The target was a bacterial GNAT family acetyltransferase: MWHACGLTRPWNDPRADLDQARAGATSTVLVARRAGVVVGTVMAGVDGHRGWVYYLGVQPGEQGRGLGSALLRAAEAWLGAHGARKVQLMVRTGNPVSGFYAGHGYAVQDCLVLGRWLEPAAG

The starting binder was a nanobody: QVQLQESGGGLVQPGGSLRLSCAASGFTGPILVASWVRQAPGEGREWVSDIIWSTGRTFYADSVKGRFTIARDNVKNTLYLLMDSLKSDDTAVYYCARYTLTRRGGILYLDIHWGQGTQVTVSS

The site combined a target strand around Val29 to Arg33 with a neighbouring helix bearing Ala70, Leu71, Arg73 and Ala74. The nanobody's CDR3 loop paired with the strand through backbone hydrogen bonds, while CDR1 and CDR2 rested on the helix. Numbering here runs sequentially along each chain, without an antibody scheme.

All structures and binding effects described here came from a structure prediction model, not from experiments. Each variant was compared with the reference, the best design up to that point.

## Variant 1: Y99V + I107L

In CDR3, Tyr99 lay against the target's Ala70 and Ile107 against its Val31. Replacing them with valine and leucine was expected to reduce affinity sharply. No reliable bound arrangement emerged. Valine may have been too short to reach the helix, but the two effects could not be separated.

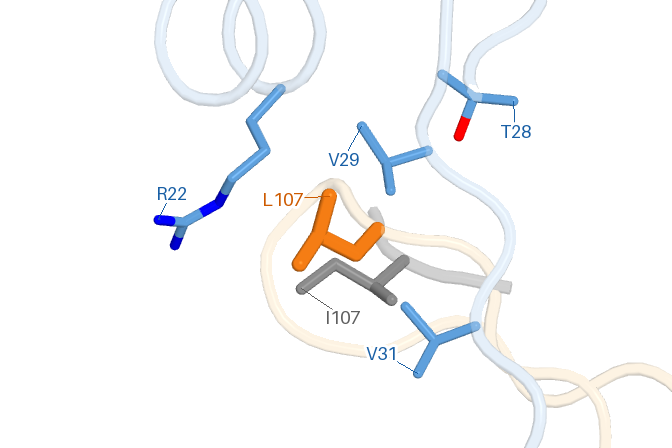
I107L near target Arg22, Thr28, Val29 and Val31, with the old side chain gray, the new one orange and the target's residues blue. The close-ups each come from a single predicted structure, whose polar contacts are dashed; the text goes by what most predictions agree on, which may be fewer bonds.

## Variant 2: F59N

Phe59 in CDR2, which leaned on the target's Arg73, became asparagine. Predicted affinity hardly moved, and the reference stayed. Asn59 still touched Arg73, suggesting that this contact did not require an aromatic ring.

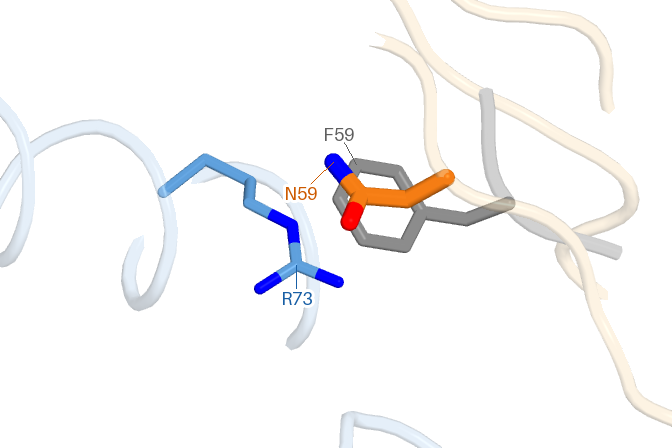
F59N beside target Arg73.

## Variant 3: L108H

Leu108 in CDR3 made backbone hydrogen bonds to target Val29 and Val31 and nestled against Leu30 and Trp78. Histidine here was expected to leave affinity about the same, and was not kept. It preserved the backbone pairing and the Leu30 contact, but exchanged Trp78 for a hydrogen bond to target Thr28. The binder's Asp50 also gained a hydrogen bond to target Ser69. The gains and the loss may have cancelled.

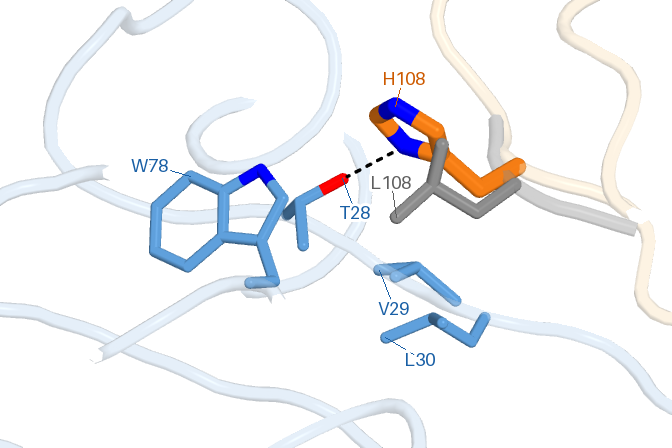
L108H with target Thr28, Val29, Leu30 and Trp78.

## Variant 4: L32D + D111Q

Leu32 in CDR1 covered the target's Ala74, and Asp111 in CDR3 formed a salt bridge with its Arg33. Together, aspartate at 32 and glutamine at 111 were expected to reduce affinity. The nanobody could not be placed with confidence. A charge on a nonpolar patch and the removal of a salt bridge were both plausible costs.

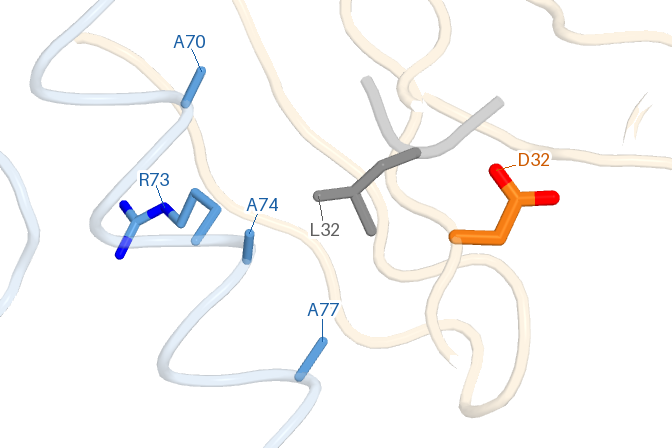
L32D facing target Ala70, Arg73, Ala74 and Ala77.

## Variant 5: L110V + D111S

Leu110 in CDR3 paired its backbone with target Val31 and Arg33 and reached Ala32, Ala70 and Leu71. It became valine, while Asp111, the salt bridge partner of Arg33, became serine. The prediction was a large reduction in affinity, with no dependable model of the complex. Shortening both side chains may have weakened packing and charge pairing at once.

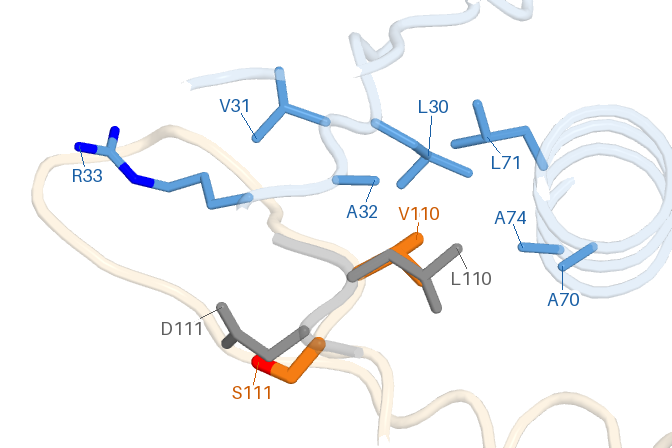
L110V + D111S among target Leu30 to Arg33, Ala70, Leu71 and Ala74.

## Variant 6: L108N

Asparagine replaced Leu108, the CDR3 residue lying on target Leu30 and Trp78. No real change in affinity was expected, so the starting design remained the reference. Like histidine, asparagine kept the backbone bonds, lost Trp78 and hydrogen-bonded to target Thr28. Elsewhere, binder Asp50 bonded to target Ser69 and binder Ile112 met target Ala32. Backbone pairing seemed to matter more at 108 than a greasy side chain.

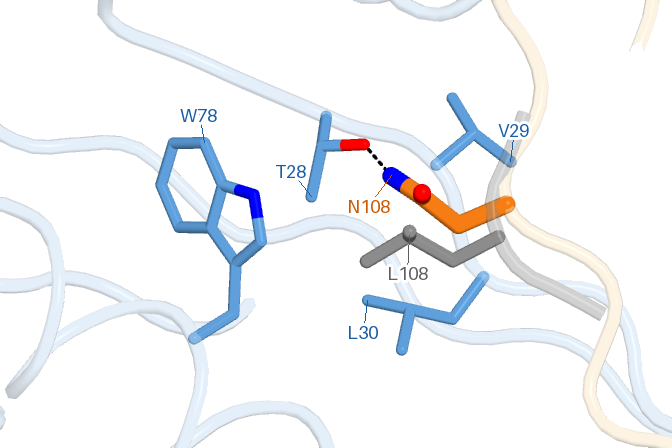
L108N with target Thr28, Val29, Leu30 and Trp78.

## Variant 7: I52R

Ile52 in CDR2 sat against the target's Arg73. Arginine in its place was expected to enhance affinity, and this variant became the reference. Arg52 formed a salt bridge with target Glu76 and touched Ala77, apparently outweighing its closeness to the positive Arg73.

The whole nanobody also shifted. Its Leu32 reached target Ala77, its Trp47 moved from target Gly66 to Arg73, and its Arg45 gained a backbone bond to target Gly64. Target Arg65 lost both its contact with binder Val37 and its close like-charge encounter with Arg45. Part of the benefit may have come from this repositioning.

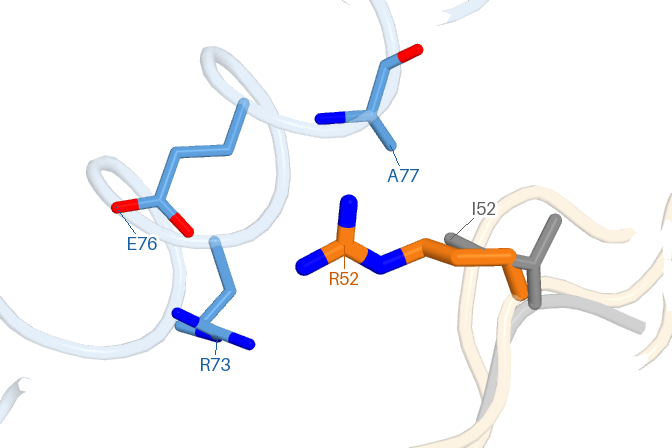
I52R near target Arg73, Glu76 and Ala77, with the old binder overlaid on the new pose.

## Variant 8: L32I

Leu32 in CDR1, now spanning target Ala74 and Ala77, became its isomer isoleucine. This was expected to reduce affinity greatly. Ile32 reached only Ala74, and the framework contacts with target Gly64 and Arg73 disappeared, while CDR3 saw both gains and a loss. Branching close to the backbone probably fitted this alanine-rich helix face less well.

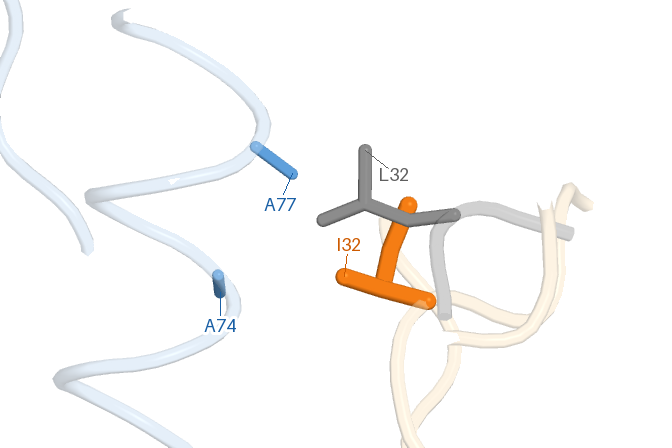
L32I against target Ala74 and Ala77.

## Variant 9: R52Y + T100S

Tyrosine replaced Arg52, which bridged to target Glu76 and touched Ala77, and serine replaced Thr100, a CDR3 residue with no consistent target contact. Predicted affinity fell steeply, and the binding mode was left uncertain. Losing arginine's charge and reach was one possible cause, though Thr100 might also have supported the loop.

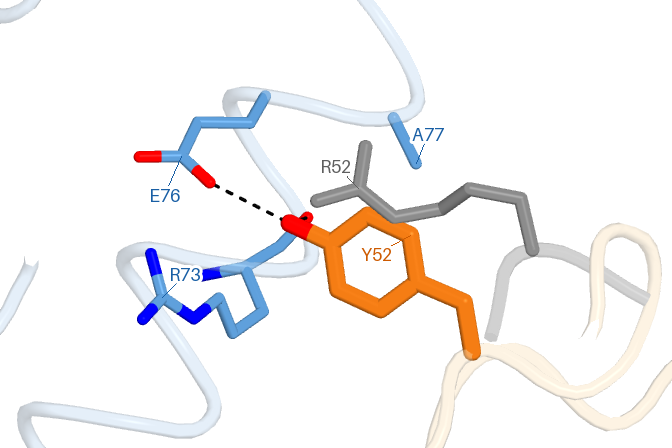
R52Y near target Arg73, Glu76 and Ala77.

## Variant 10: R52D + G106N

Here Arg52, the partner of target Glu76, became aspartate, and Gly106 in CDR3, which had no lasting hold on the target, became asparagine. The pair was expected to reduce affinity strongly. In a shifted pose, Asp52 lost steady contact and binder Leu32 left target Ala77, although Asn106 made hydrogen bonds with target Arg22 and Thr28. Repulsion between Asp52 and Glu76 may have contributed.

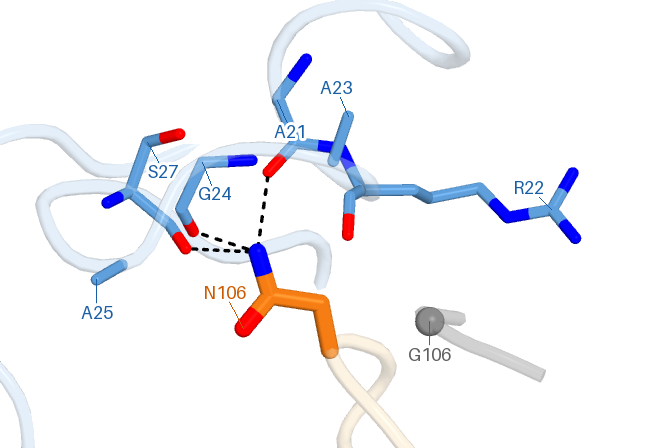
G106N near target Ala21 to Ala25 and Ser27, with the old binder overlaid on the new pose.

## Variant 11: L110E

In the reference, CDR3's Leu110 bonded through its backbone to target Val31 and tucked against Leu71 and Ala74. Glutamate was expected to reduce affinity severely. No convincing complex was predicted, probably because burying a charge among these nonpolar residues was costly.

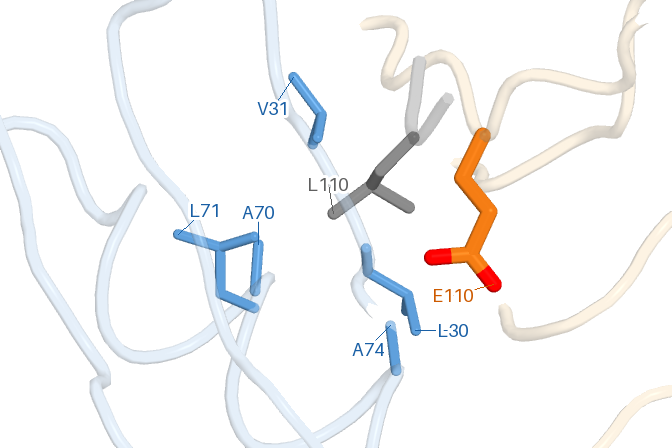
L110E among target Leu30, Val31, Ala70, Leu71 and Ala74, with the variant overlaid on the earlier pose.

## Variant 12: G29F

Gly29 in CDR1 made no persistent contact with the target. With phenylalanine there, the model predicted enhanced affinity, and the substitution joined I52R in the reference. Phe29 did not engage the target either. Binder Leu108 and Leu110 picked up target Trp78 and Ala70, respectively, while Arg52 lost both its salt bridge and its proximity to target Arg73. The contacts gave no direct explanation, though replacing a flexible glycine might have steadied CDR1.

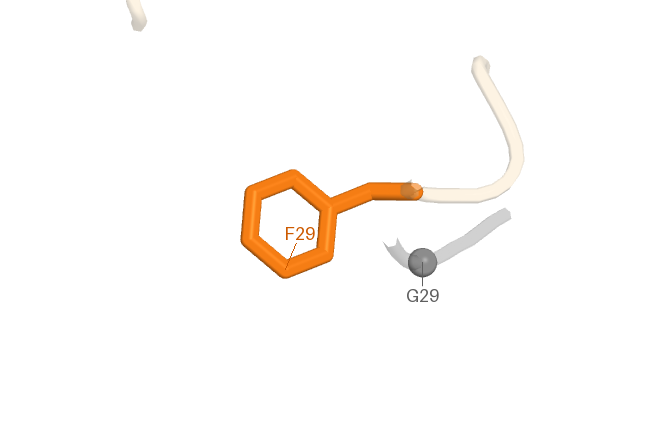
G29F, with no target residue near enough to be drawn.

## Variant 13: R52Y + L108H

Arg52 now rested on target Ala77, and Leu108 on target Thr28, Leu30 and Trp78. Changing them to tyrosine and histidine was expected to reduce affinity substantially. Tyr52 hydrogen-bonded to target Glu76 and His108 to Thr28, but the binder lost its Trp78 contact, Arg45's bond to target Gly64 and Ile112's contact with target Ala70. Histidine had been tolerated earlier, so tyrosine was the likelier cause, although it was never tested alone.

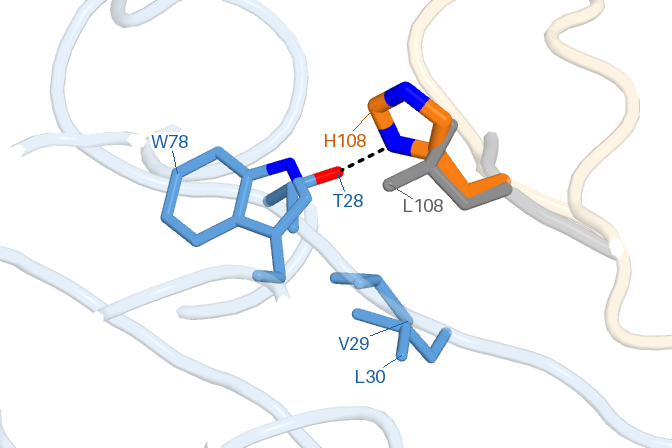
L108H beside target Thr28, Val29, Leu30 and Trp78.

## Variant 14: Y109D + L110I

In CDR3, Tyr109 lay across target Val31 and Arg33, and Leu110 touched target Ala70, Leu71 and Ala74. Reduced affinity was predicted when they became aspartate and isoleucine. Asp109 gained a salt bridge with Arg33 but left Val31, and Ile110 traded Ala70 and Leu71 for target Ala32. Binder Arg52 recovered its salt bridge, while Leu101 lost target Leu30 and Leu108 lost Trp78. The added charge pairs apparently did not repay the lost packing.

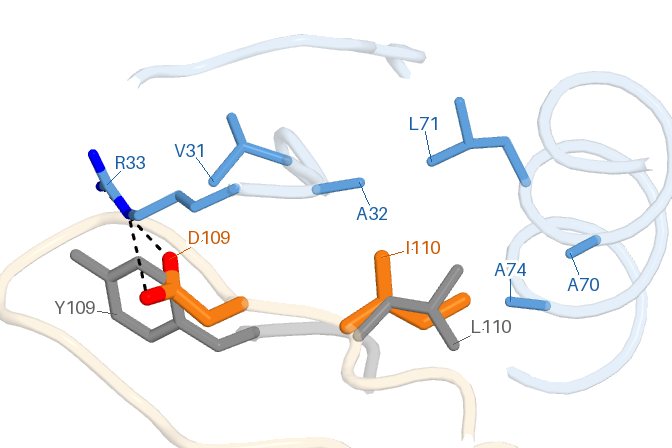
Y109D + L110I with target Val31, Ala32, Arg33, Ala70, Leu71 and Ala74.

## Variant 15: G106Q + L108N

Gly106 only grazed target Thr28, while Leu108 contacted Thr28, Leu30 and Trp78. Glutamine and asparagine at these CDR3 positions were expected to enhance affinity, and both were kept. The backbone of Gln106 bonded to target Thr28 and Val29. Asn108 gave up Trp78 but hydrogen-bonded to Thr28 and retained its backbone pairing. A longer run of hydrogen bonds along the strand was a likely reason, though neither substitution was tested alone in this reference.

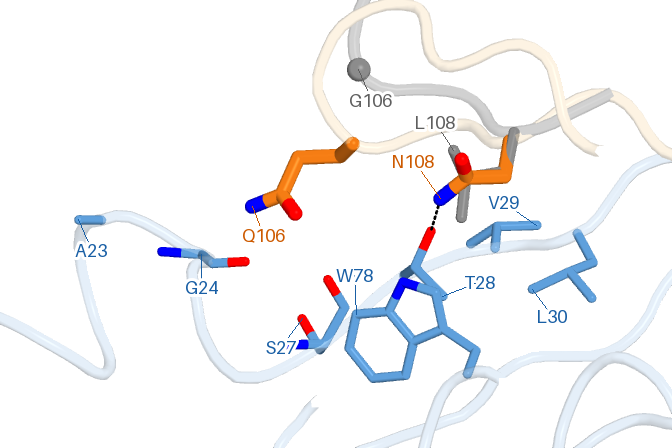
G106Q + L108N near target Ala23, Gly24, Ser27 to Leu30 and Trp78.

## The resulting design

The best design overall carried G29F + I52R + G106Q + L108N, which together were expected to enhance affinity greatly over the start.

Its sequence was: QVQLQESGGGLVQPGGSLRLSCAASGFTFPILVASWVRQAPGEGREWVSDIRWSTGRTFYADSVKGRFTIARDNVKNTLYLLMDSLKSDDTAVYYCARYTLTRRGQINYLDIHWGQGTQVTVSS

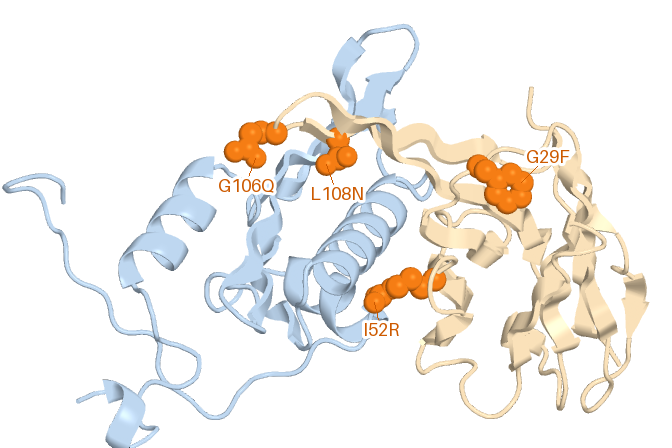
The whole final complex, with the target pale blue, the binder pale orange and side chains that differ from the start as orange spheres.

## What this target wanted

The predictions favored a CDR3 that paired with target Val29 and Val31 through the backbones of binder positions 106, 108 and 110. Polar residues suited the end near target Thr28, with Gln106 and Asn108 the best combination tried. Nonpolar packing came from binder Tyr99, Ile107, Tyr109 and Leu110, and every variant that altered one of them lost predicted affinity, though most carried two substitutions.

Against the helix, the model preferred leucine at binder position 32 and arginine at 52, alongside Asp50's salt bridge to target Arg73. Position 59 tolerated asparagine, and phenylalanine at 29 seemed to help indirectly. The predictions argued against isoleucine at 32, a negative charge at 110 and, less certainly, tyrosine or aspartate at 52. They also cautioned against giving up close packing for an extra salt bridge.